Tuning a nanobody against an adenosylcobalamin biosynthesis protein

A helical methionine, ringed by binder side chains, sits at the heart of this site on the bifunctional adenosylcobalamin biosynthesis protein of Gammaproteobacteria. The binder is a 114-residue nanobody. Every structure and binding effect described here is computed, not measured.

Target: MIELILGGARSGKSRLAERLAVESGLAVTYIATSQPLDGEMSERIAHHRARRPASWRLIEEPLALASILREHARADRCLLVDCLTLWLTNLLMLDDASRLVEERDALLECLHELPGRVLMVSNETGLGVVPLGELTRRYVDETGLLHQALAERCQRVIFTVAGLPMTLKGVAL

Starting nanobody: QVQLVETGGGLVQPGGSLRLSCTASGFTDDPLLMTWYRQAPGKQRELVAVIAIYTPLTNYTDSVRGRFTISRDNTKNMVYLQMNSLKPEDTAVYYCNVILNDSWGQGTQVTVSS

A model of the two together, with the target as the first chain:
């Protein structure tokens, strides 16, 4: 089952995704789209790491998400991607503008063939945000288009606000 | 609430160097990208450099590539712009910001005079 979990900052989206991964009873692989610098540990990164069960396998992949999903998805495994918003910003940072299109299309193409359980966490960019400048406009546009395309392909879509989940598509929690 | 504080500007001769510093605080959402912009008199504000906070990725506008280096120290919540081989065309007020934020700090003046 392929799921999308959306929400704003401090909405509880990552906590919900982690809970669902534990409740699956499957071996969990955590796919982080962050890649901290050597010796660098922000308080935020340390907090996220401390919350995860020690038994979970960690993969750090800032760019080639579809390739990692294809390689690691199994019928008896749960993959937890945290998060798609950071993944998109990583791709926007590249000089090669074609890389974002390639990686986005590869993700959208691979989802229907993935075995097991896949949970993807993403930030919902606020409605009514007015882009200032080209970088901000691209970020809002690419995030919105990705979420629409994922919502079409995922079997369940959950929106979180104030720690409360709302099932927008698929089986209720 | 949101505070953007730029420092390190000054007067330098062509070929000189400056290091700008930026502190950004008061955001409810964690910033994913930090940016440096500049605005010359009579011109629109333009992007100079951008750095990802959670990956080792940077990018630059073509006119500064190879001369400027953006960096960060997340333990101090600091973002820097090392400006080398400065040219008169680099004269501007320099601002830092984050993506999706529409308020600005005071900026720091950089003047490169021959």
């Amino acid at each position: 089952m392929i799921e999308l979990i959306l929400g704003g900052a401090r909405s509880g989206k990552s906590r919900l995704a982690e809970r669902l991964a534990v409740e699956s009873g499957l071996a969990v692989t955590y796919i982080a789209t962050s890649q901290p610098l050597d010796g660098e540990m922000s308080e935020r990164i340390a907090h996220h790491r401390a919350r995860r069960p020690a038994s979970w396998r960690l993969i750090e992949e800032p760019l080639a998400l579809a390739s990692i999903l294809r390689e690691h998805a199994r019928a008896d495994r749960c993959l937890l991607v945290d998060c798609l918003t950071l993944w998109l910003t990583n791709l926007l940072m590249l000089d090669d503008a074609s890389r974002l299109v390639e990686e986005r299309d590869a993700l959208l193409e691979c989802l229907h063939e993935l075995p097991g359980r896949v949970l993807m966490v993403s930030n919902e960019t606020g409605l009514g945000v007015v882009p200032l400048g080209e970088l901000t406009r691209r970020y809002v546009d690419e995030t919105g288009l990705l979420h629409q395309a994922l919502a079409e392909r995922c079997q369940r879509v959950i929106f979180t606000v104030a720690g409360l989940p709302m099932t927008l598509k698929g089986v209720a929690l | 609430q949101v505070q953007l504080v730029e420092t390190g500007g000054g007067l330098v001769q062509p070929g000189g160097s400056l290091r700008l510093s930026c502190t950004a605080s008061g955001f409810t959402d964690d910033p994913l990208l930090m940016t440096w912009y500049r605005q010359a008199p009579g011109k629109q504000r333009e992007l100079v450099a951008v750095i990802a906070i959670y990956t080792p990725l940077t990018n630059y506008t073509d006119s500064v590539r190879g001369r400027f280096t953006i960096s960060r120290d997340n333990t101090k919540n600091m973002v820097y712009l090392q400006m080398n081989s400065l040219k008169p065309e680099d004269t501007a007020v320099y601002y830092c910001n984050v993506i999706l934020n529409d308020s600005w700090g005071q900026g720091t003046q950089v003047t490169v005079s021959s």

Numbering is sequential along each chain, not by antibody convention. The methionine is the target's Met93, and the nanobody's first two binding loops, CDR1 and CDR2, gather around it. CDR3 rests on the target helix carrying Leu135, Thr136 and Tyr139. Each variant is built on the best design so far, called the template.

1. Q: Leu100 to His changes a CDR3 residue lying against the target's Thr136 and Tyr139. True or false: variant and template are predicted to bind about equally?

A: False; the variant is predicted to bind worse and is dropped. Its pose is uncertain, but a polar ring may suit this patch less well than a greasy leucine.

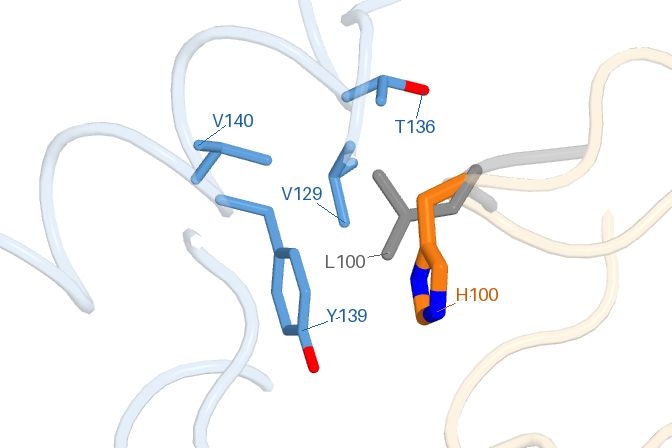
Leu100 to His, with the old side chain gray, the new one orange, and target residues Val129, Thr136, Tyr139 and Val140 blue. In every panel, a dashed line is a polar contact in that particular model; the text follows the consensus of the predictions, so the two can differ.

2. Q: Leu33 to Phe in CDR1 comes with Leu57 to Tyr in CDR2. Both leucines touch the target's Met93, the first also meeting Thr89 and the second Asn90. Is the pair expected to enhance or reduce affinity?

A: It is expected to reduce it sharply, so the template stays. No reliable pose emerges. Two aromatic rings may crowd Met93, though neither can be blamed alone.

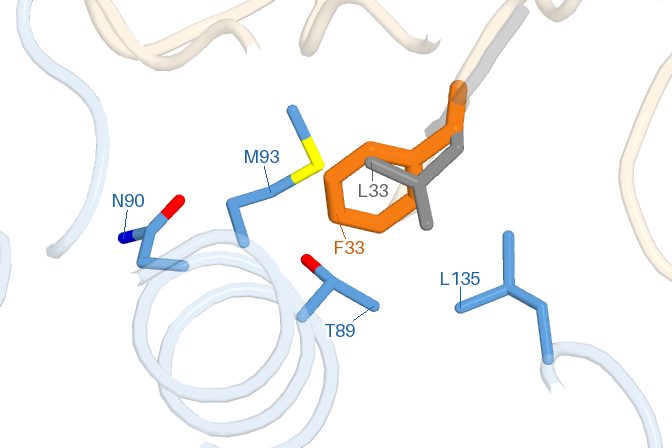
Leu33 to Phe, laid onto the template's pose, beside target Thr89, Asn90, Met93 and Leu135.

3. Q: Thr55 to Gln alters a CDR2 residue that touches target Ser34 and hydrogen-bonds to Asn90, while Leu100 to Asn replaces the leucine on target Thr136 and Tyr139. Is the combination neutral for predicted binding?

A: No, it is strongly detrimental and is discarded. The new contacts are uncertain. A second setback with a polar residue at 100 fits a hydrophobic preference there, but the longer Gln55 could also be responsible.

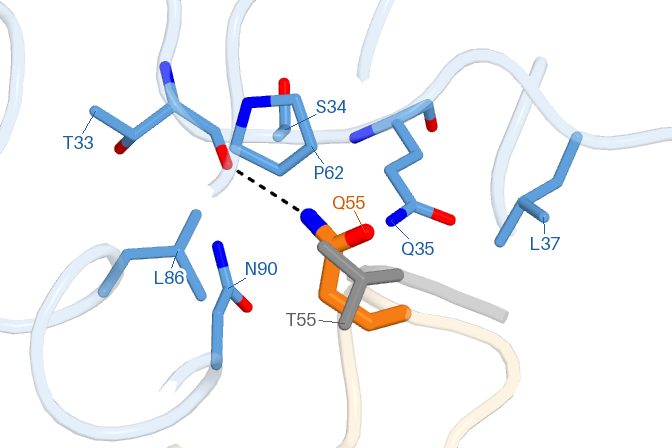
Thr55 to Gln among target residues including Ser34, Gln35, Leu86 and Asn90.

4. Q: Thr55 to Asp changes only that threonine, next to target Ser34 and Asn90. What is it likely to do to binding?

A: Diminish it greatly, by the prediction, so Thr55 stays. There is no dependable pose to inspect, but partly burying a negative charge is plausibly costly.

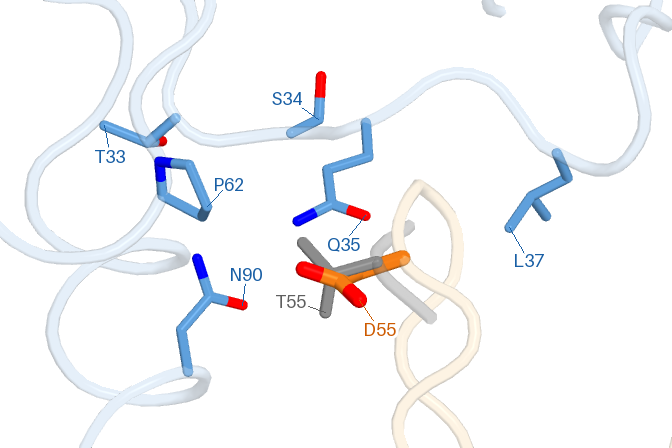
Thr55 to Asp near target Ser34, Gln35, Leu37 and Asn90.

5. Q: Leu33 to Phe returns, now with Val50 to Ile in CDR2. Leu33 contacts target Thr89 and Met93, and Val50 contacts Met93 and Leu135. True or false: predicted binding stays about level?

A: False; it falls, and neither mutation is kept. The variant cannot be placed with confidence. Both variants containing Phe33 lose ground, hinting at limited room near Met93, though each carries a second mutation.

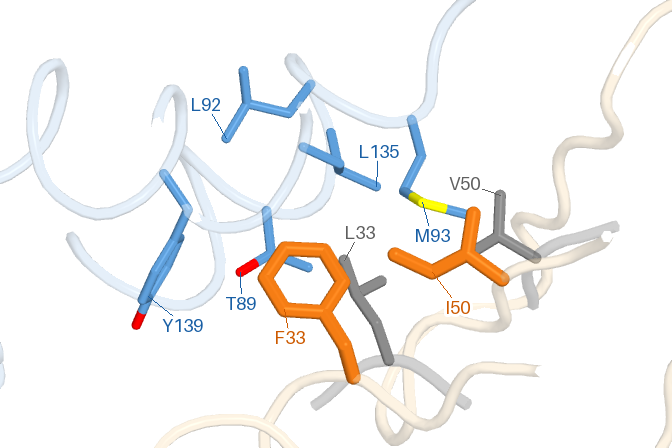
Leu33 to Phe and Val50 to Ile, with target Thr89, Met93 and Leu135.

6. Q: Leu32 to Ser replaces a CDR1 side chain nestled against target Thr85, Leu86 and Thr89, and Ala52 to Ser changes a CDR2 contact with Met93. Should we expect higher or lower affinity?

A: Higher, according to the prediction, and this becomes the template. Ser32 only grazes Leu86 and Thr89, while Ser52 brushes target Asn90 and Met93. The binder's Tyr54 gains contact with target Ser34, and its Thr55 lets go of Asn90, hydrogen bond included. These contacts do not readily explain the gain, and neither serine can take sole credit.

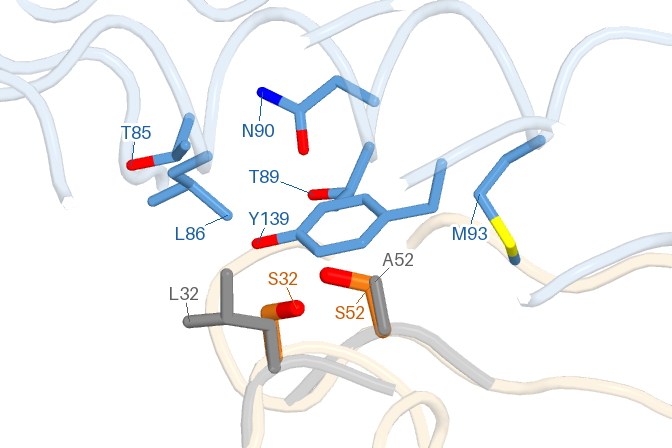
Leu32 to Ser and Ala52 to Ser, with target Thr85, Leu86, Thr89, Asn90 and Met93.

7. Q: Thr28 to Ser removes a methyl group from a CDR1 residue that skims target Ala9 and Arg10. Is this neutral as far as binding goes?

A: Yes, it is predicted to be about neutral, and the template keeps Thr28. Ser28 makes a backbone hydrogen bond to Arg10, while the binder's Tyr54 loses contact with target Ile45. The two effects may cancel.

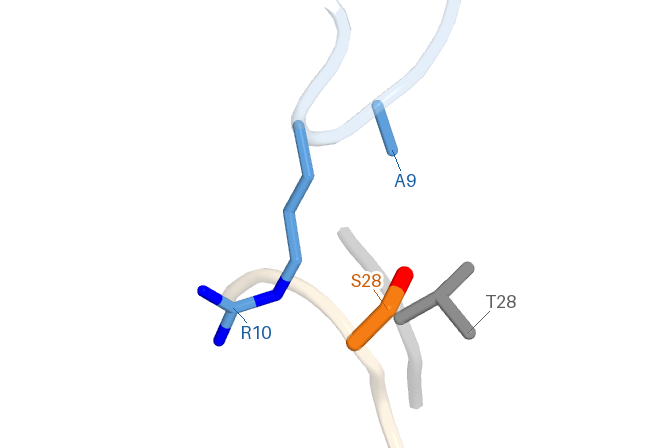
Thr28 to Ser beside target Ala9 and Arg10.

8. Q: In CDR1, Pro31 to Asp changes a residue with no lasting target contact, and Ser32 to Leu reverts the serine lightly touching target Leu86 and Thr89. What is the likely effect on binding?

A: Predicted binding improves, and both mutations carry forward. Leu32 settles against target Thr85 and Leu86, while Asp31 finds no steady partner. The binder's Asp29 trades its contact with target Ala9 for a hydrogen bond to His48, and its Asp30 now rests on Ala9 and bonds to that residue's backbone. Removing proline may let the loop resettle, but the restored leucine could matter too.

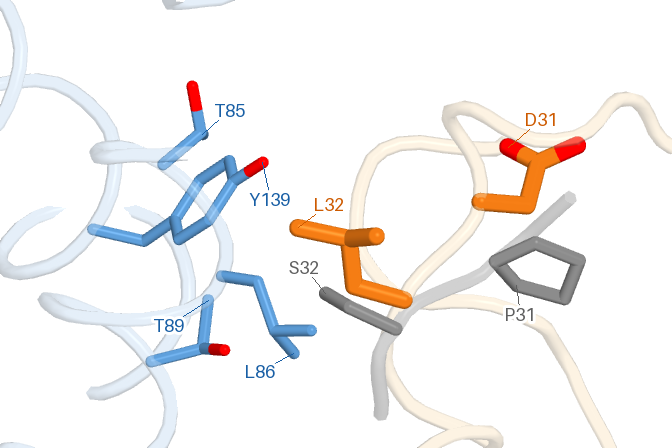
Ser32 to Leu and Pro31 to Asp, with target Thr85, Leu86, Thr89 and Tyr139.

9. Q: Leu57 to Met swaps a CDR2 residue resting on target Asn90 and Met93. True or false: the variant matches the template in modelled binding?

A: False; it does better and becomes the template. Met57 keeps both contacts and adds target Leu63. Its flexible, unbranched chain probably reaches more hydrophobic surface without crowding.

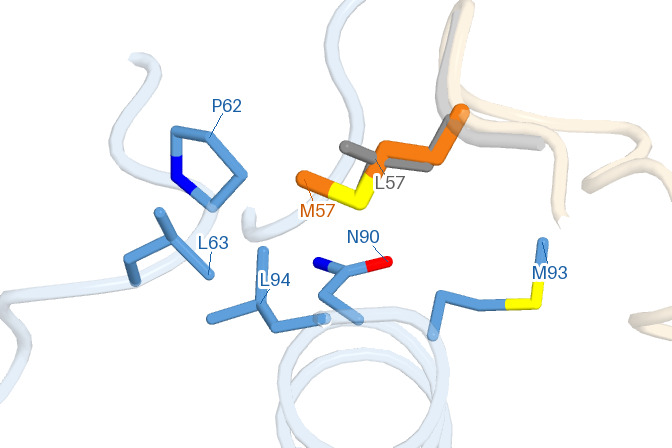
Leu57 to Met among target Pro62, Leu63, Asn90, Met93 and Leu94.

10. Q: Met34 to Phe alters a CDR1 residue with no consistent target contact, and Pro56 to Gly removes a CDR2 ring lying on target Gln35 and Leu37. Is the pair expected to strengthen or weaken binding?

A: It is expected to weaken it greatly and is set aside. Gly56 scarcely reaches Leu37, and Phe34 makes no steady contact. The binder's Leu32 and Leu33 lose target Thr89 and Met93 respectively, and its Asn59 exchanges a hydrogen bond to target Asp95 for packing against Met93. Glycine may loosen CDR2, or phenylalanine may disturb the nanobody's core.

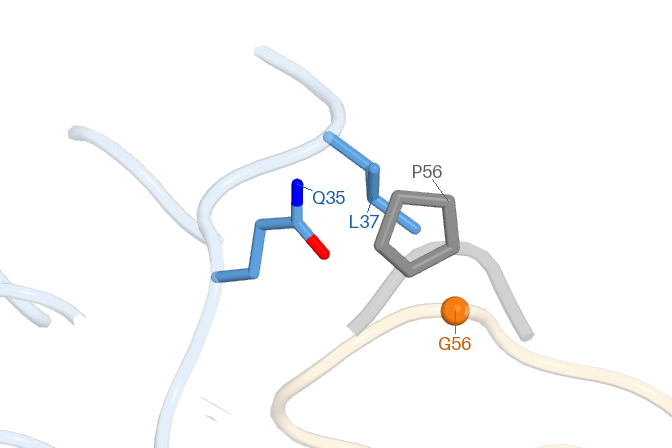
Pro56 to Gly beside target Gln35 and Leu37.

11. Q: Leu33 to Trp enlarges the residue on target Thr89 and Met93, and Thr55 to Leu replaces one now touching target Ser34 and Gln35. Is the change neutral for computed binding?

A: No, it is very damaging, and the template stands. The pose is unresolved, but the result fits the idea that one or both positions have little room to spare.

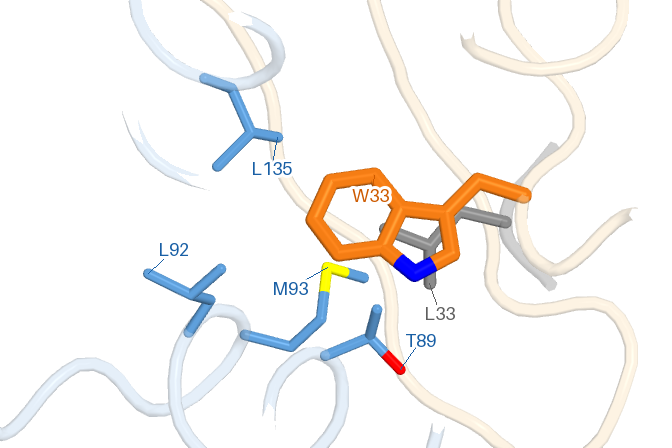
Leu33 to Trp with target Thr89, Leu92, Met93 and Leu135.

12. Q: Ser52 to Gly deletes a CDR2 side chain that only brushes target Leu86, Asn90 and Met93. What is that likely to do to binding?

A: The prediction is a large drop, so Ser52 stays. Gly52 keeps just a faint touch on Met93, and the binder's Leu100 gains target Val140. Such small shifts hardly explain the loss; glycine may make the loop too flexible.

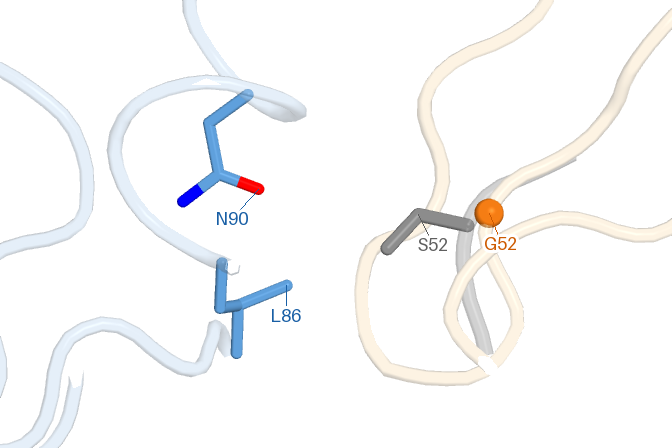
Ser52 to Gly near target Leu86 and Asn90.

13. Q: Asp30 to Ile replaces a CDR1 residue that now touches target Ala9 and Asn123, hydrogen-bonds to the Ala9 backbone and forms a salt bridge with Lys13. True or false: variant and template have similar predicted affinity?

A: False; the variant is predicted to bind better and becomes the template. Ile30 still lies against Ala9 and Asn123, while its neighbor Asp29 takes over the Lys13 salt bridge and bonds to the backbone of target Arg10. The loop seems to gain a hydrophobic contact without giving up its charge pairing.

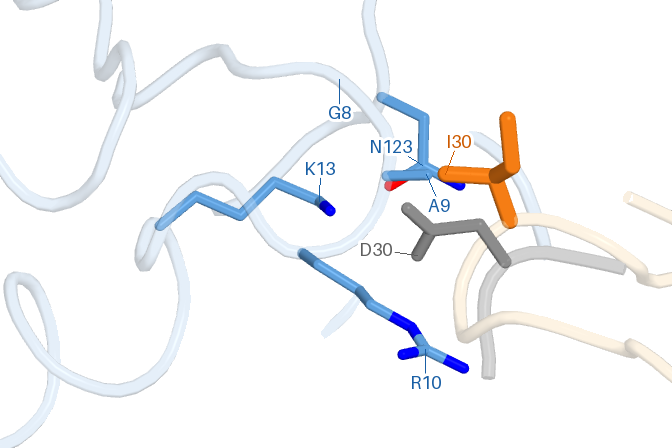
Asp30 to Ile among target Gly8, Ala9, Arg10, Lys13 and Asn123.

14. Q: Ser52 to Gly is repeated on the new template, where the serine still skims target Leu86, Asn90 and Met93. Is it expected to raise or lower affinity?

A: It is expected to lower it, less severely than before, and Ser52 stays. Gly52 again only grazes Met93, and the binder's Asn74 loses contact with target Ser42. The repeat suggests that a side chain here helps hold the loop's shape.

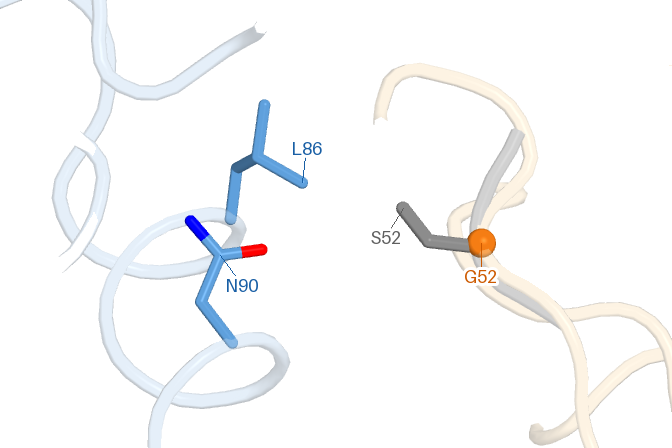
Ser52 to Gly on the Ile30 template, with target Leu86 and Asn90.

15. Q: Phe27 to Gly removes a CDR1 ring resting on target Arg44, and Pro56 to Phe replaces the proline on target Gln35 and Leu37. Is this pair neutral for predicted binding?

A: No, it is strongly detrimental and is not kept. With no trustworthy pose, the cause stays open. Losing the Phe27 ring may hurt, and the poor showing of both variants lacking Pro56 hints that its rigidity matters.

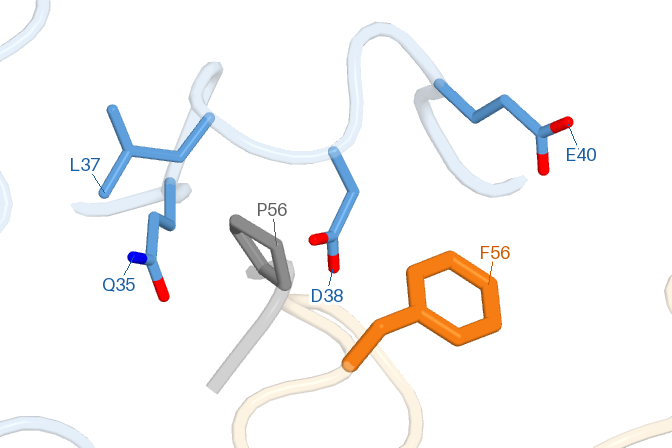
Pro56 to Phe beside target Gln35, Leu37, Asp38 and Glu40.

The best design overall is variant 13, which carries Asp30 to Ile, Pro31 to Asp, Ala52 to Ser and Leu57 to Met. It is predicted to bind far better than the starting nanobody, with a confidently modelled interface.

Final nanobody: QVQLVETGGGLVQPGGSLRLSCTASGFTDIDLLMTWYRQAPGKQRELVAVISIYTPMTNYTDSVRGRFTISRDNTKNMVYLQMNSLKPEDTAVYYCNVILNDSWGQGTQVTVSS

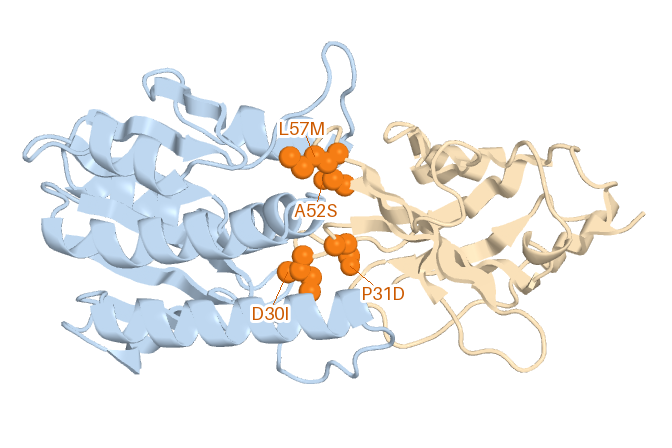
The final complex, with the target pale blue, the binder pale orange and side chains that differ from the start as orange spheres.

So what does this target want? The predictions favor medium-sized, nonaromatic hydrophobic side chains around its Met93 helix: the binder's Leu32, Leu33 and Val50, plus a Met57 that reaches target Leu63. In CDR3, Ile99 and Leu100 give hydrophobic cover to the patch around target Tyr139. In CDR1, the favored arrangement puts nonpolar Ile30 against target Ala9 and acidic Asp29 opposite Lys13.

CDR2 fares best with small Ser52, compact Thr55 and rigid Pro56, while its Tyr54 pairs backbone to backbone with target Gln35. The framework's Arg65 and Arg72 form modelled salt bridges to target Asp95 and Glu40, though no variant tests them.

The predictions argue directly against glycine at binder position 52, aspartate at 55 and histidine at 100. On the weaker evidence of paired mutations, they also discourage aromatic rings at 33 and 57, larger side chains at 55, and replacing Phe27 or Pro56.